Design review of a nanobody against a gamma carbonic anhydrase family protein

The target, a gamma carbonic anhydrase family protein from Pseudomonadota, or possibly one domain of it: ENAVLHSDAGIEMHIGDYVTIGHQAMLHGCTIGDNSLIGIQAIILNNAVIGKNCIIGANALIPEGKVIPDNSVVMGSPGKVIKTLD

The starting nanobody (VHH): EVQLVESGGGLVQPGGSLRLSCAASGSIFNVLLKAWYRQAPGKGRELVAGIASSGSTDYADSVKGRFTISRDNAKNTLYLQMNSLRPEDTAVYYCAFVLRDSSGRGGHEYWGQGTLVTVSS

Backbone model:
Amino acid sequence: ENAVLHSDAGIEMHIGDYVTIGHQAMLHGCTIGDNSLIGIQAIILNNAVIGKNCIIGANALIPEGKVIPDNSVVMGSPGKVIKTLD
Amino acid sequence: EVQLVESGGGLVQPGGSLRLSCAASGSIFNVLLKAWYRQAPGKGRELVAGIASSGSTDYADSVKGRFTISRDNAKNTLYLQMNSLRPEDTAVYYCAFVLRDSSGRGGHEYWGQGTLVTVSS
Repeated sequence: ENAVLHSDAGIEMHIGDYVTIGHQAMLHGCTIGDNSLIGIQAIILNNAVIGKNCIIGANALIPEGKVIPDNSVVMGSPGKVIKTLD
Repeated sequence: EVQLVESGGGLVQPGGSLRLSCAASGSIFNVLLKAWYRQAPGKGRELVAGIASSGSTDYADSVKGRFTISRDNAKNTLYLQMNSLRPEDTAVYYCAFVLRDSSGRGGHEYWGQGTLVTVSS
């Protein structure tokens, strides 16, 4: 995978277990919960929190500080939760 | 080991309609998301419409009221009905499926080759 991971000074990045990160996804100091998929060319900005078991669609934009609940499907730019999987 | 093949693209006049199909083959199980994306020349790829496993749908603002996503799970086929087409809808249209593997862990993202839609007088 050719993903870009970036963290600004003072902002931590945490990526859980079994996370799939698509080609050219750009992740800034964010948190990604276990078993989540980050689609191709998606952008996850600083302090965003992606819950467990999420699907972030290709080319989605997750704005700074956005919290995506566990088990969500997110699409679009800016990202919109369209489904919880449970 | 999933293959997606789009069809139904072509040349159409403004105001016209097209129906795109995406046939899926292979080990198709645990499908969580099916979607149509498009990419116009010189532009980035953008979401057009998506349908989650529950049947919940979402559309880009630019196509709401004109495009309808639907599916036939028995045939593993995804559709996009495009009405009231405009020149700015000209693009290569791609389908994508997101699946969990058989263990329920991780995910897999599959893409088709694309089908060209041209809206022009």

Residues are numbered sequentially along each chain, not by an antibody scheme. The site spans several strands and loops of the target. Its Leu37, Ile40, Ile55, Ala58, Val73 and Met75 offer a hydrophobic surface, met by the binder's CDR1, CDR3 and framework. CDR3 also reaches target Tyr18, Asn35 and Asn53, while CDR2 lies against target Ile82 and Lys83. All structures and outcomes here are unverified predictions from a model, and none has been measured.

Ser54Glu + Arg100Ile + Gly107Val is predicted to bind far worse than the starting design. Originally, Ser54 in CDR2 rests against target Lys83, Arg100 in CDR3 hydrogen-bonds to the backbone of target Asn35 and Asn53, and Gly107 grazes target Thr20 and Leu37. Isoleucine cannot make those side-chain bonds, but the model cannot place the mutant reliably, and no mutation can be singled out.

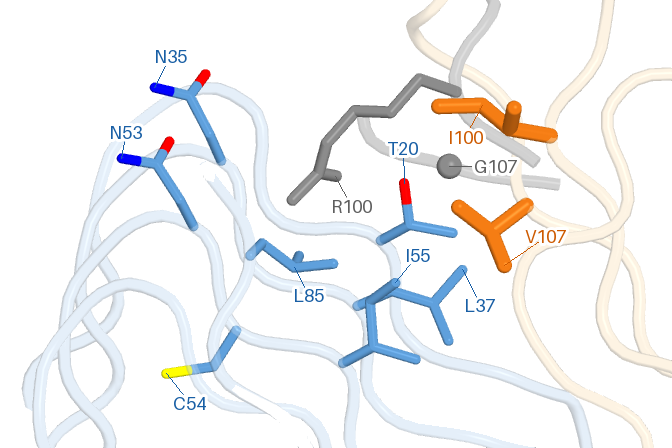
Arg100Ile and Gly107Val near target Thr20, Asn35, Leu37 and Asn53, with old side chains gray, new ones orange and target residues blue. The close-ups each come from a single predicted structure, whose polar contacts are dashed; the discussion ignores those that don't recur across predictions.

Predicted affinity following Ser54Leu + Arg105Lys + His108Ile drops sharply against the starting design. In CDR3, Arg105 lies against target Tyr18 and hydrogen-bonds to it, while His108 only brushes target Leu37. Lysine keeps the charge but lacks arginine's flat guanidinium group. That may matter, although the mutant's position is uncertain and the other two mutations could equally be responsible.

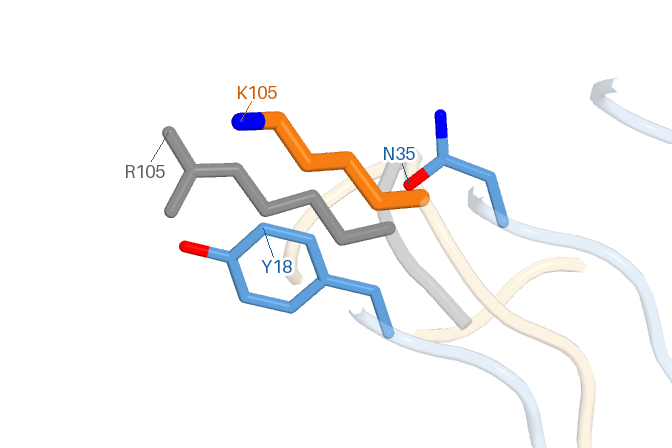
Arg105Lys beside target Tyr18 and Asn35.

As for Lys34Glu + Gly50Phe + Gly107Met, the binder ends up binding better in the model. Met107 lies across target Leu37, Asn53 and Ile55, and its backbone hydrogen-bonds to target Thr20. In CDR2, Gly50 hardly reaches target Met75, whereas Phe50 sits against target Ile82. Position 34 in CDR1 has no lasting contact either way. Elsewhere, the binder's Arg45 gains a backbone bond to target Asn59, while its Ser54 and Asp58 lose some packing. Filling space beside hydrophobic residues is a plausible explanation, though the credit cannot be divided. All three mutations carry forward.

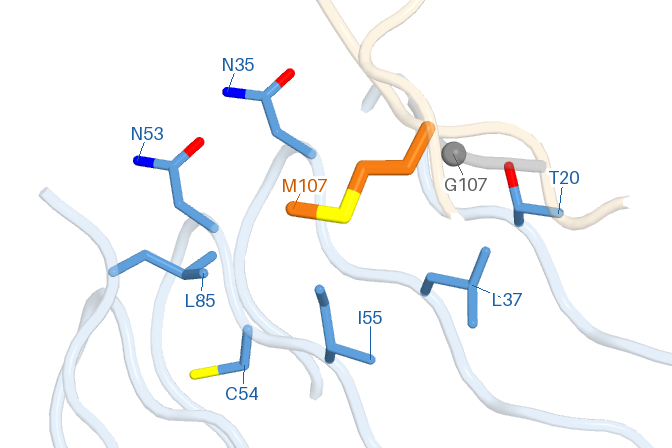
Gly107Met among target Thr20, Leu37, Asn53 and Ile55.

The predicted affinity class for Leu32Glu is compromised, relative to the best design so far. Leu32 in CDR1 rests on target Ile55, while glutamate only skims target Ile55 and Leu85. The backbone bond from the binder's Gly106 to target Asn35 also disappears. A carboxylate is probably a poor partner for this greasy patch, and Leu32 stays.

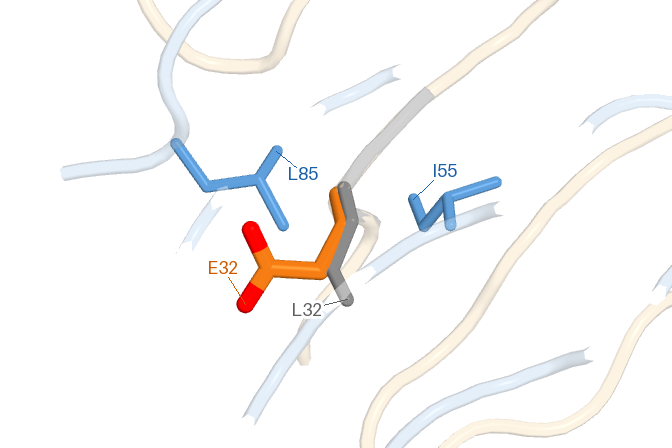
Leu32Glu beside target Ile55 and Leu85.

For Ser56Trp, the computed call is far worse. Ser56 in CDR2 has no persistent target contact, and the mutant has no dependable placement, so contacts do not explain the loss. The large indole may be hard to accommodate here.

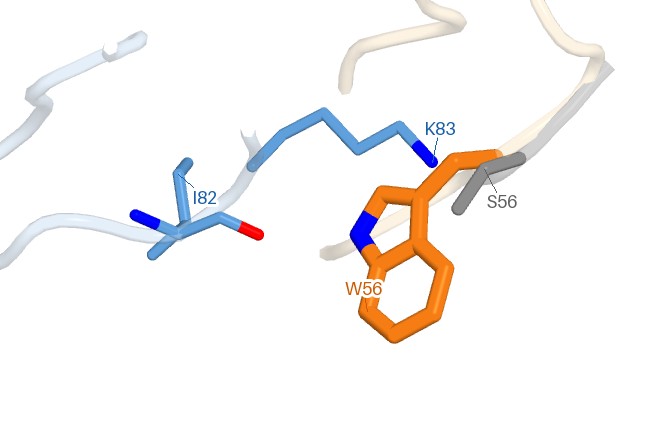
Ser56Trp laid onto the earlier design's pose, near target Ile82 and Lys83.

Modelled affinity following Ala52Tyr + Arg105Trp + Glu109Ala falls far below that of the best design so far. Each replaces a contact residue: Ala52 in CDR2 touches target Lys83, Arg105 engages target Tyr18, and Glu109 in CDR3 leans on target Leu37. The model finds no convincing arrangement, leaving added bulk and lost contacts as possible causes.

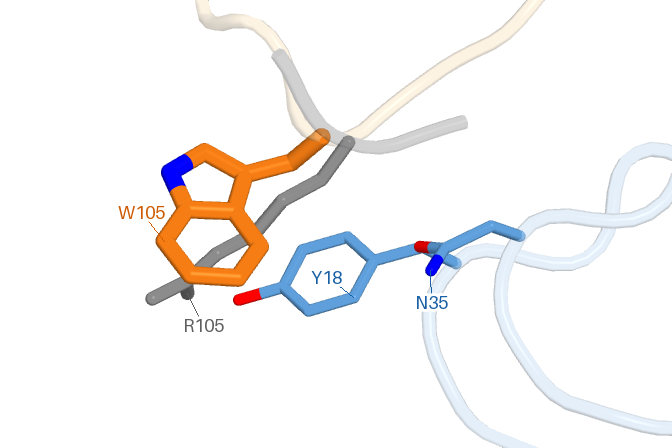
Arg105Trp laid onto the earlier design's pose, beside target Tyr18 and Asn35.

With Leu32Phe, the binder is expected to end up binding much worse, and its position on the target becomes uncertain. Phenylalanine is hydrophobic like the leucine that meets target Ile55, but larger and more rigid. Taken with the glutamate result, this suggests that position 32 depends on shape as well as hydrophobicity.

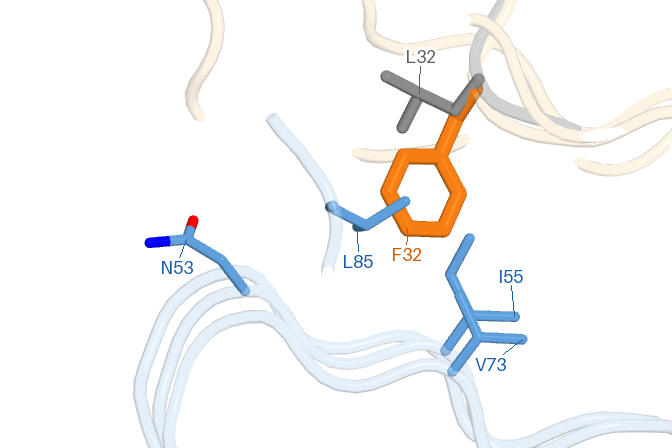
Leu32Phe laid onto the earlier design's pose, near target Asn53, Ile55, Val73 and Leu85.

The predicted affinity class for Gly106Ile is essentially unaltered. Gly106 in CDR3 hydrogen-bonds through its backbone to target Asn35. Isoleucine instead leans on target Tyr18, and the backbone of the binder's Arg105 takes over the bond to Asn35. The exchange appears roughly even, and the mutation is not kept.

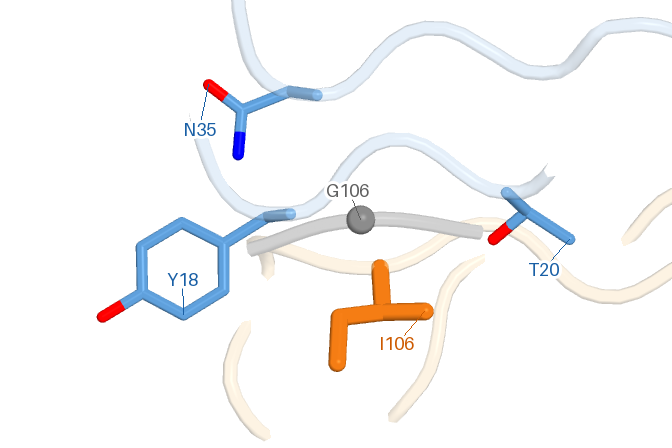
Gly106Ile near target Tyr18, Thr20 and Asn35.

Asp58Ser + Gly106Pro + His108Leu draws a computed call of far worse, with no trustworthy model of the complex. Beforehand, Asp58 in CDR2 and His108 make only glancing contact with target Ile82 and Leu37, respectively. Proline restricts the backbone and has no amide hydrogen, so it could disturb the loop where Gly106 bonds to target Asn35, but its effect is not isolated.

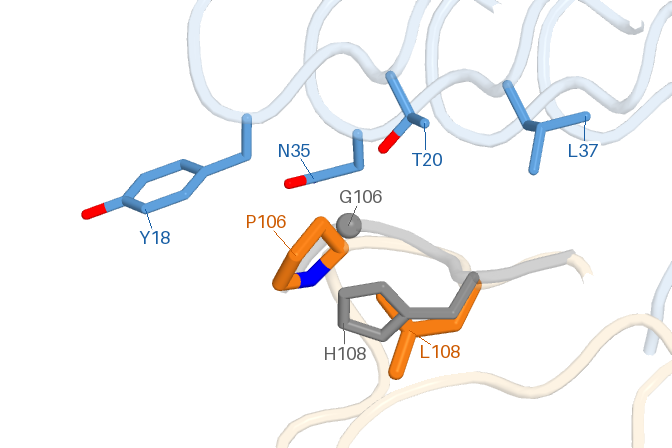
Gly106Pro and His108Leu laid onto the earlier design's pose, near target Tyr18, Thr20, Asn35 and Leu37.

Predicted affinity following Ser54Asp increases over the best design so far. Ser54 by now hydrogen-bonds to target Lys83, and aspartate turns this into a salt bridge. The binder's Ser56 also gains a hydrogen bond to that lysine. The charge pairing seems to outweigh both the nearby like charge of target Asp86 and the loss of contact between the binder's Leu32 and target Ile55. Asp54 carries forward.

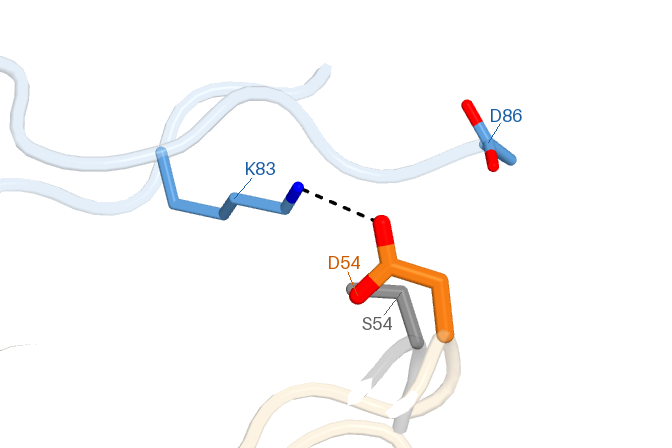
Ser54Asp with target Lys83 and Asp86.

As for Arg105Pro, the binder is predicted to bind far worse and cannot be positioned with confidence. Proline removes the long side chain that lies along target Tyr18 and hydrogen-bonds to it. It also constrains CDR3, so either side chain or backbone could account for the loss.

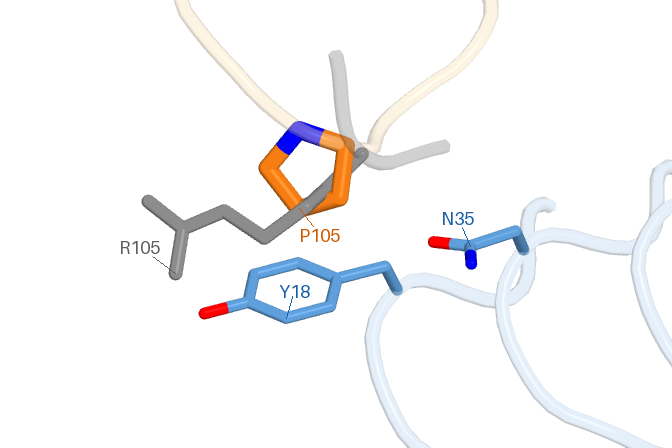
Arg105Pro beside target Tyr18 and Asn35.

The modelled affinity class for Arg105Tyr is severely compromised. Tyrosine could in principle stack with target Tyr18 and hydrogen-bond to it, yet no reliable binding arrangement emerges. A ring and a hydroxyl apparently cannot replace arginine's reach and positive charge.

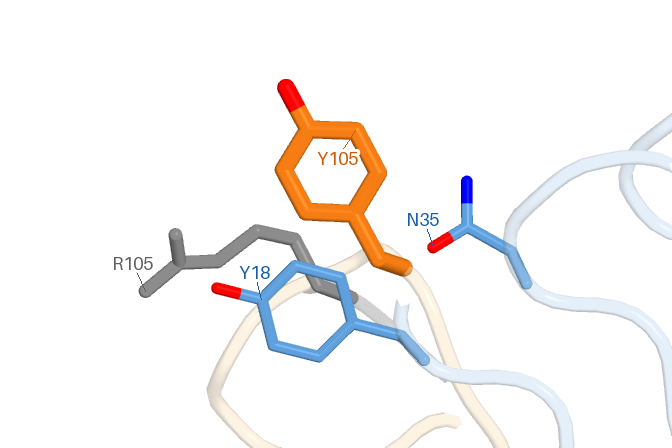
Arg105Tyr laid onto the earlier design's pose, beside target Tyr18 and Asn35.

For Gly106Phe, the computed call is no real difference. Like isoleucine, phenylalanine settles against target Tyr18, while the backbone bond to target Asn35 passes from binder position 106 to Arg105. There seems to be room here, but hydrophobic bulk alone earns nothing, and the mutation is set aside.

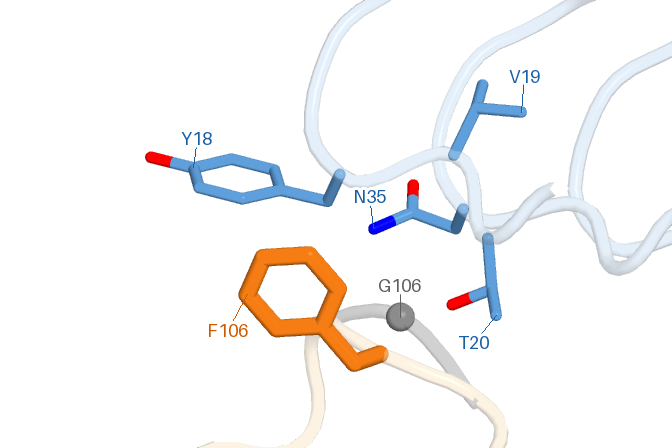
Gly106Phe near target Tyr18, Val19, Thr20 and Asn35.

Affinity following Arg105Ile is predicted to decrease steeply from the best design so far, and the binder's placement is again unresolved. Isoleucine is short, branched near the backbone and nonpolar. It cannot reproduce arginine's hydrogen bond to target Tyr18 and probably covers the ring less well.

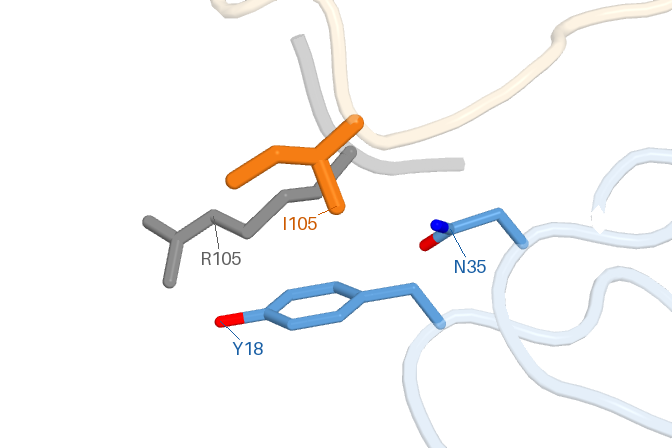
Arg105Ile beside target Tyr18 and Asn35.

With Ser56Tyr, the binder ends up binding about as well as before in the model. The serine's hydrogen bond to target Lys83 gives way to ring packing. The binder's Leu32 regains target Ile55, but its Tyr37 loses target Met75 and its Phe50 loses target Lys83. These changes may cancel, and Ser56 stays. Position 56 can thus accept a ring, although the tryptophan mutant predates Asp54 and is not a direct comparison.

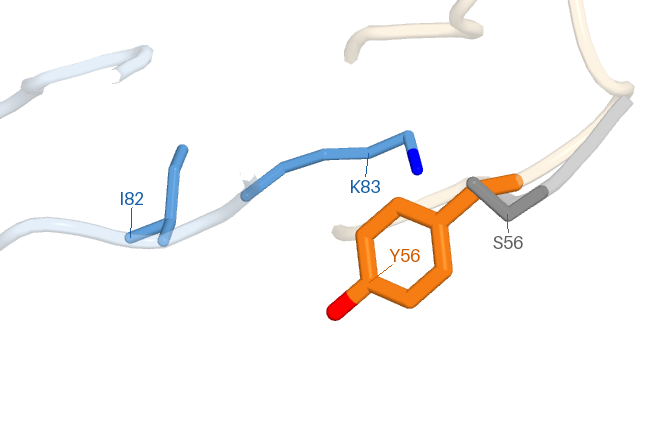
Ser56Tyr near target Ile82 and Lys83.

The expected affinity class for Arg105Leu is heavily compromised, with no credible pose to inspect. Leucine spares the backbone the constraints of proline and isoleucine, yet fares as poorly. This points to the loss of arginine itself, a long, charged partner for target Tyr18, as the common cause.

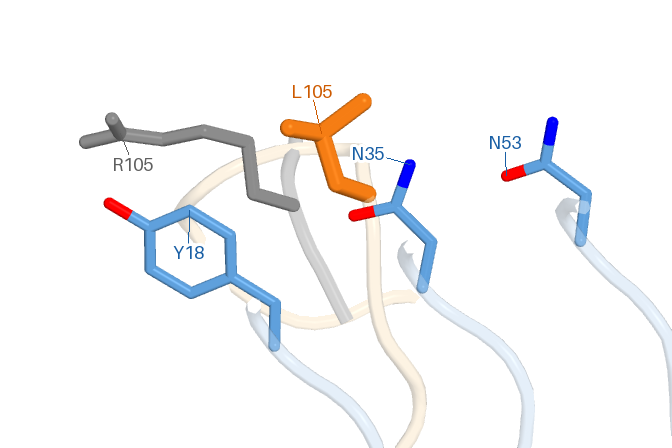
Arg105Leu laid onto the earlier design's pose, near target Tyr18, Asn35 and Asn53.

Gly106Gln receives a computed call of better. As with isoleucine and phenylalanine, the side chain meets target Tyr18 and the binder's Arg105 assumes the backbone bond to target Asn35. Glutamine also hydrogen-bonds to target Thr20, which neither of those does, and this likely explains its advantage. Elsewhere, the binder's Leu32 returns to target Ile55 and its Phe50 leaves target Lys83. Gln106 carries forward.

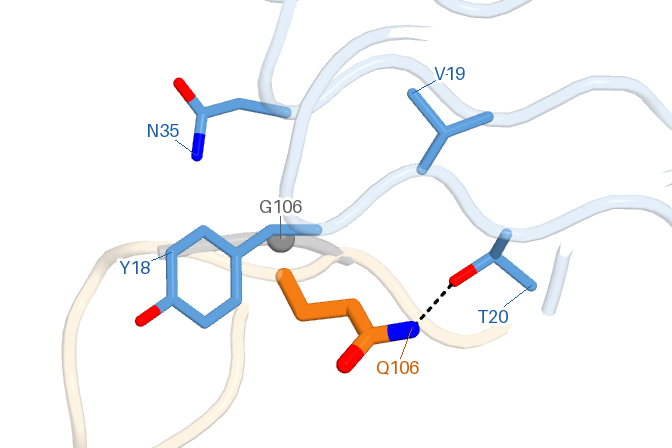
Gly106Gln near target Tyr18, Val19, Thr20 and Asn35.

Predicted affinity following Ser56Asp + Val98Ile + Met107Glu decreases greatly against the best design so far. Asp56 forms a salt bridge with target Lys83, which the serine now scarcely reaches, and Ile98 in CDR3 adds target Leu37 to valine's contact with target Ile55. Glu107 still touches both, but loses methionine's contacts with target Asn53 and Cys54 and its backbone bond to target Thr20. The binder shifts, breaking the bonds from its Arg105 to target Asn35 and its Gln106 to target Thr20. A charge on the hydrophobic patch is a reasonable suspect, though untested alone. None of these mutations is kept.

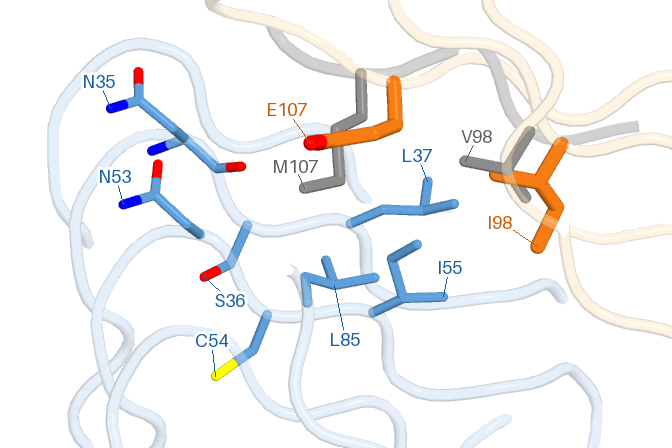
Met107Glu and Val98Ile near target Asn35, Leu37, Asn53, Cys54 and Ile55.

The best design overall is Lys34Glu + Gly50Phe + Ser54Asp + Gly106Gln + Gly107Met. It is predicted to bind far better than the starting design, with moderate confidence in the modelled interface.

Its sequence is: EVQLVESGGGLVQPGGSLRLSCAASGSIFNVLLEAWYRQAPGKGRELVAFIASDGSTDYADSVKGRFTISRDNAKNTLYLQMNSLRPEDTAVYYCAFVLRDSSGRQMHEYWGQGTLVTVSS

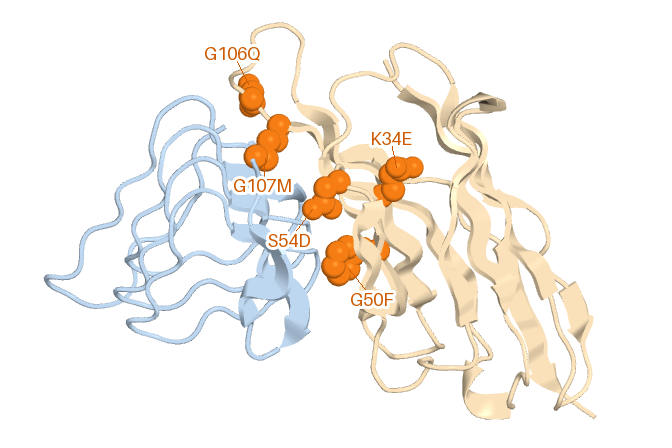
The whole final complex, with the target pale blue, the binder pale orange and side chains that differ from the start as orange spheres.

For this target, the predictions favor a CDR3 that combines polar anchors with hydrophobic cover. Arg105 belongs against target Tyr18, and every replacement tried, alone or in combination, is predicted to bind far worse. Position 106 accepts bulk, but benefits from a side chain such as glutamine that can also hydrogen-bond to target Thr20. Met107 covers target Leu37 and Ile55, supported by the binder's Val98 and Glu109, while Arg100 bonds to target Asn53. The evidence for these four comes only from contacts and combined mutants.

Outside CDR3, the predictions favor leucine at 32 beside target Ile55 and aspartate at 54 opposite target Lys83. Phe50 against target Ile82 is worth retaining, although neither it nor Glu34 is tested alone. The framework's Tyr37, Arg45, Leu47 and Trp111, never varied, complete the interface over target Ile40, Ala58, Asn59 and Met75. The predictions argue against replacing Arg105, putting glutamate or phenylalanine at 32 or tryptophan at 56, and, more tentatively, introducing proline at 106 or a negative charge at 107.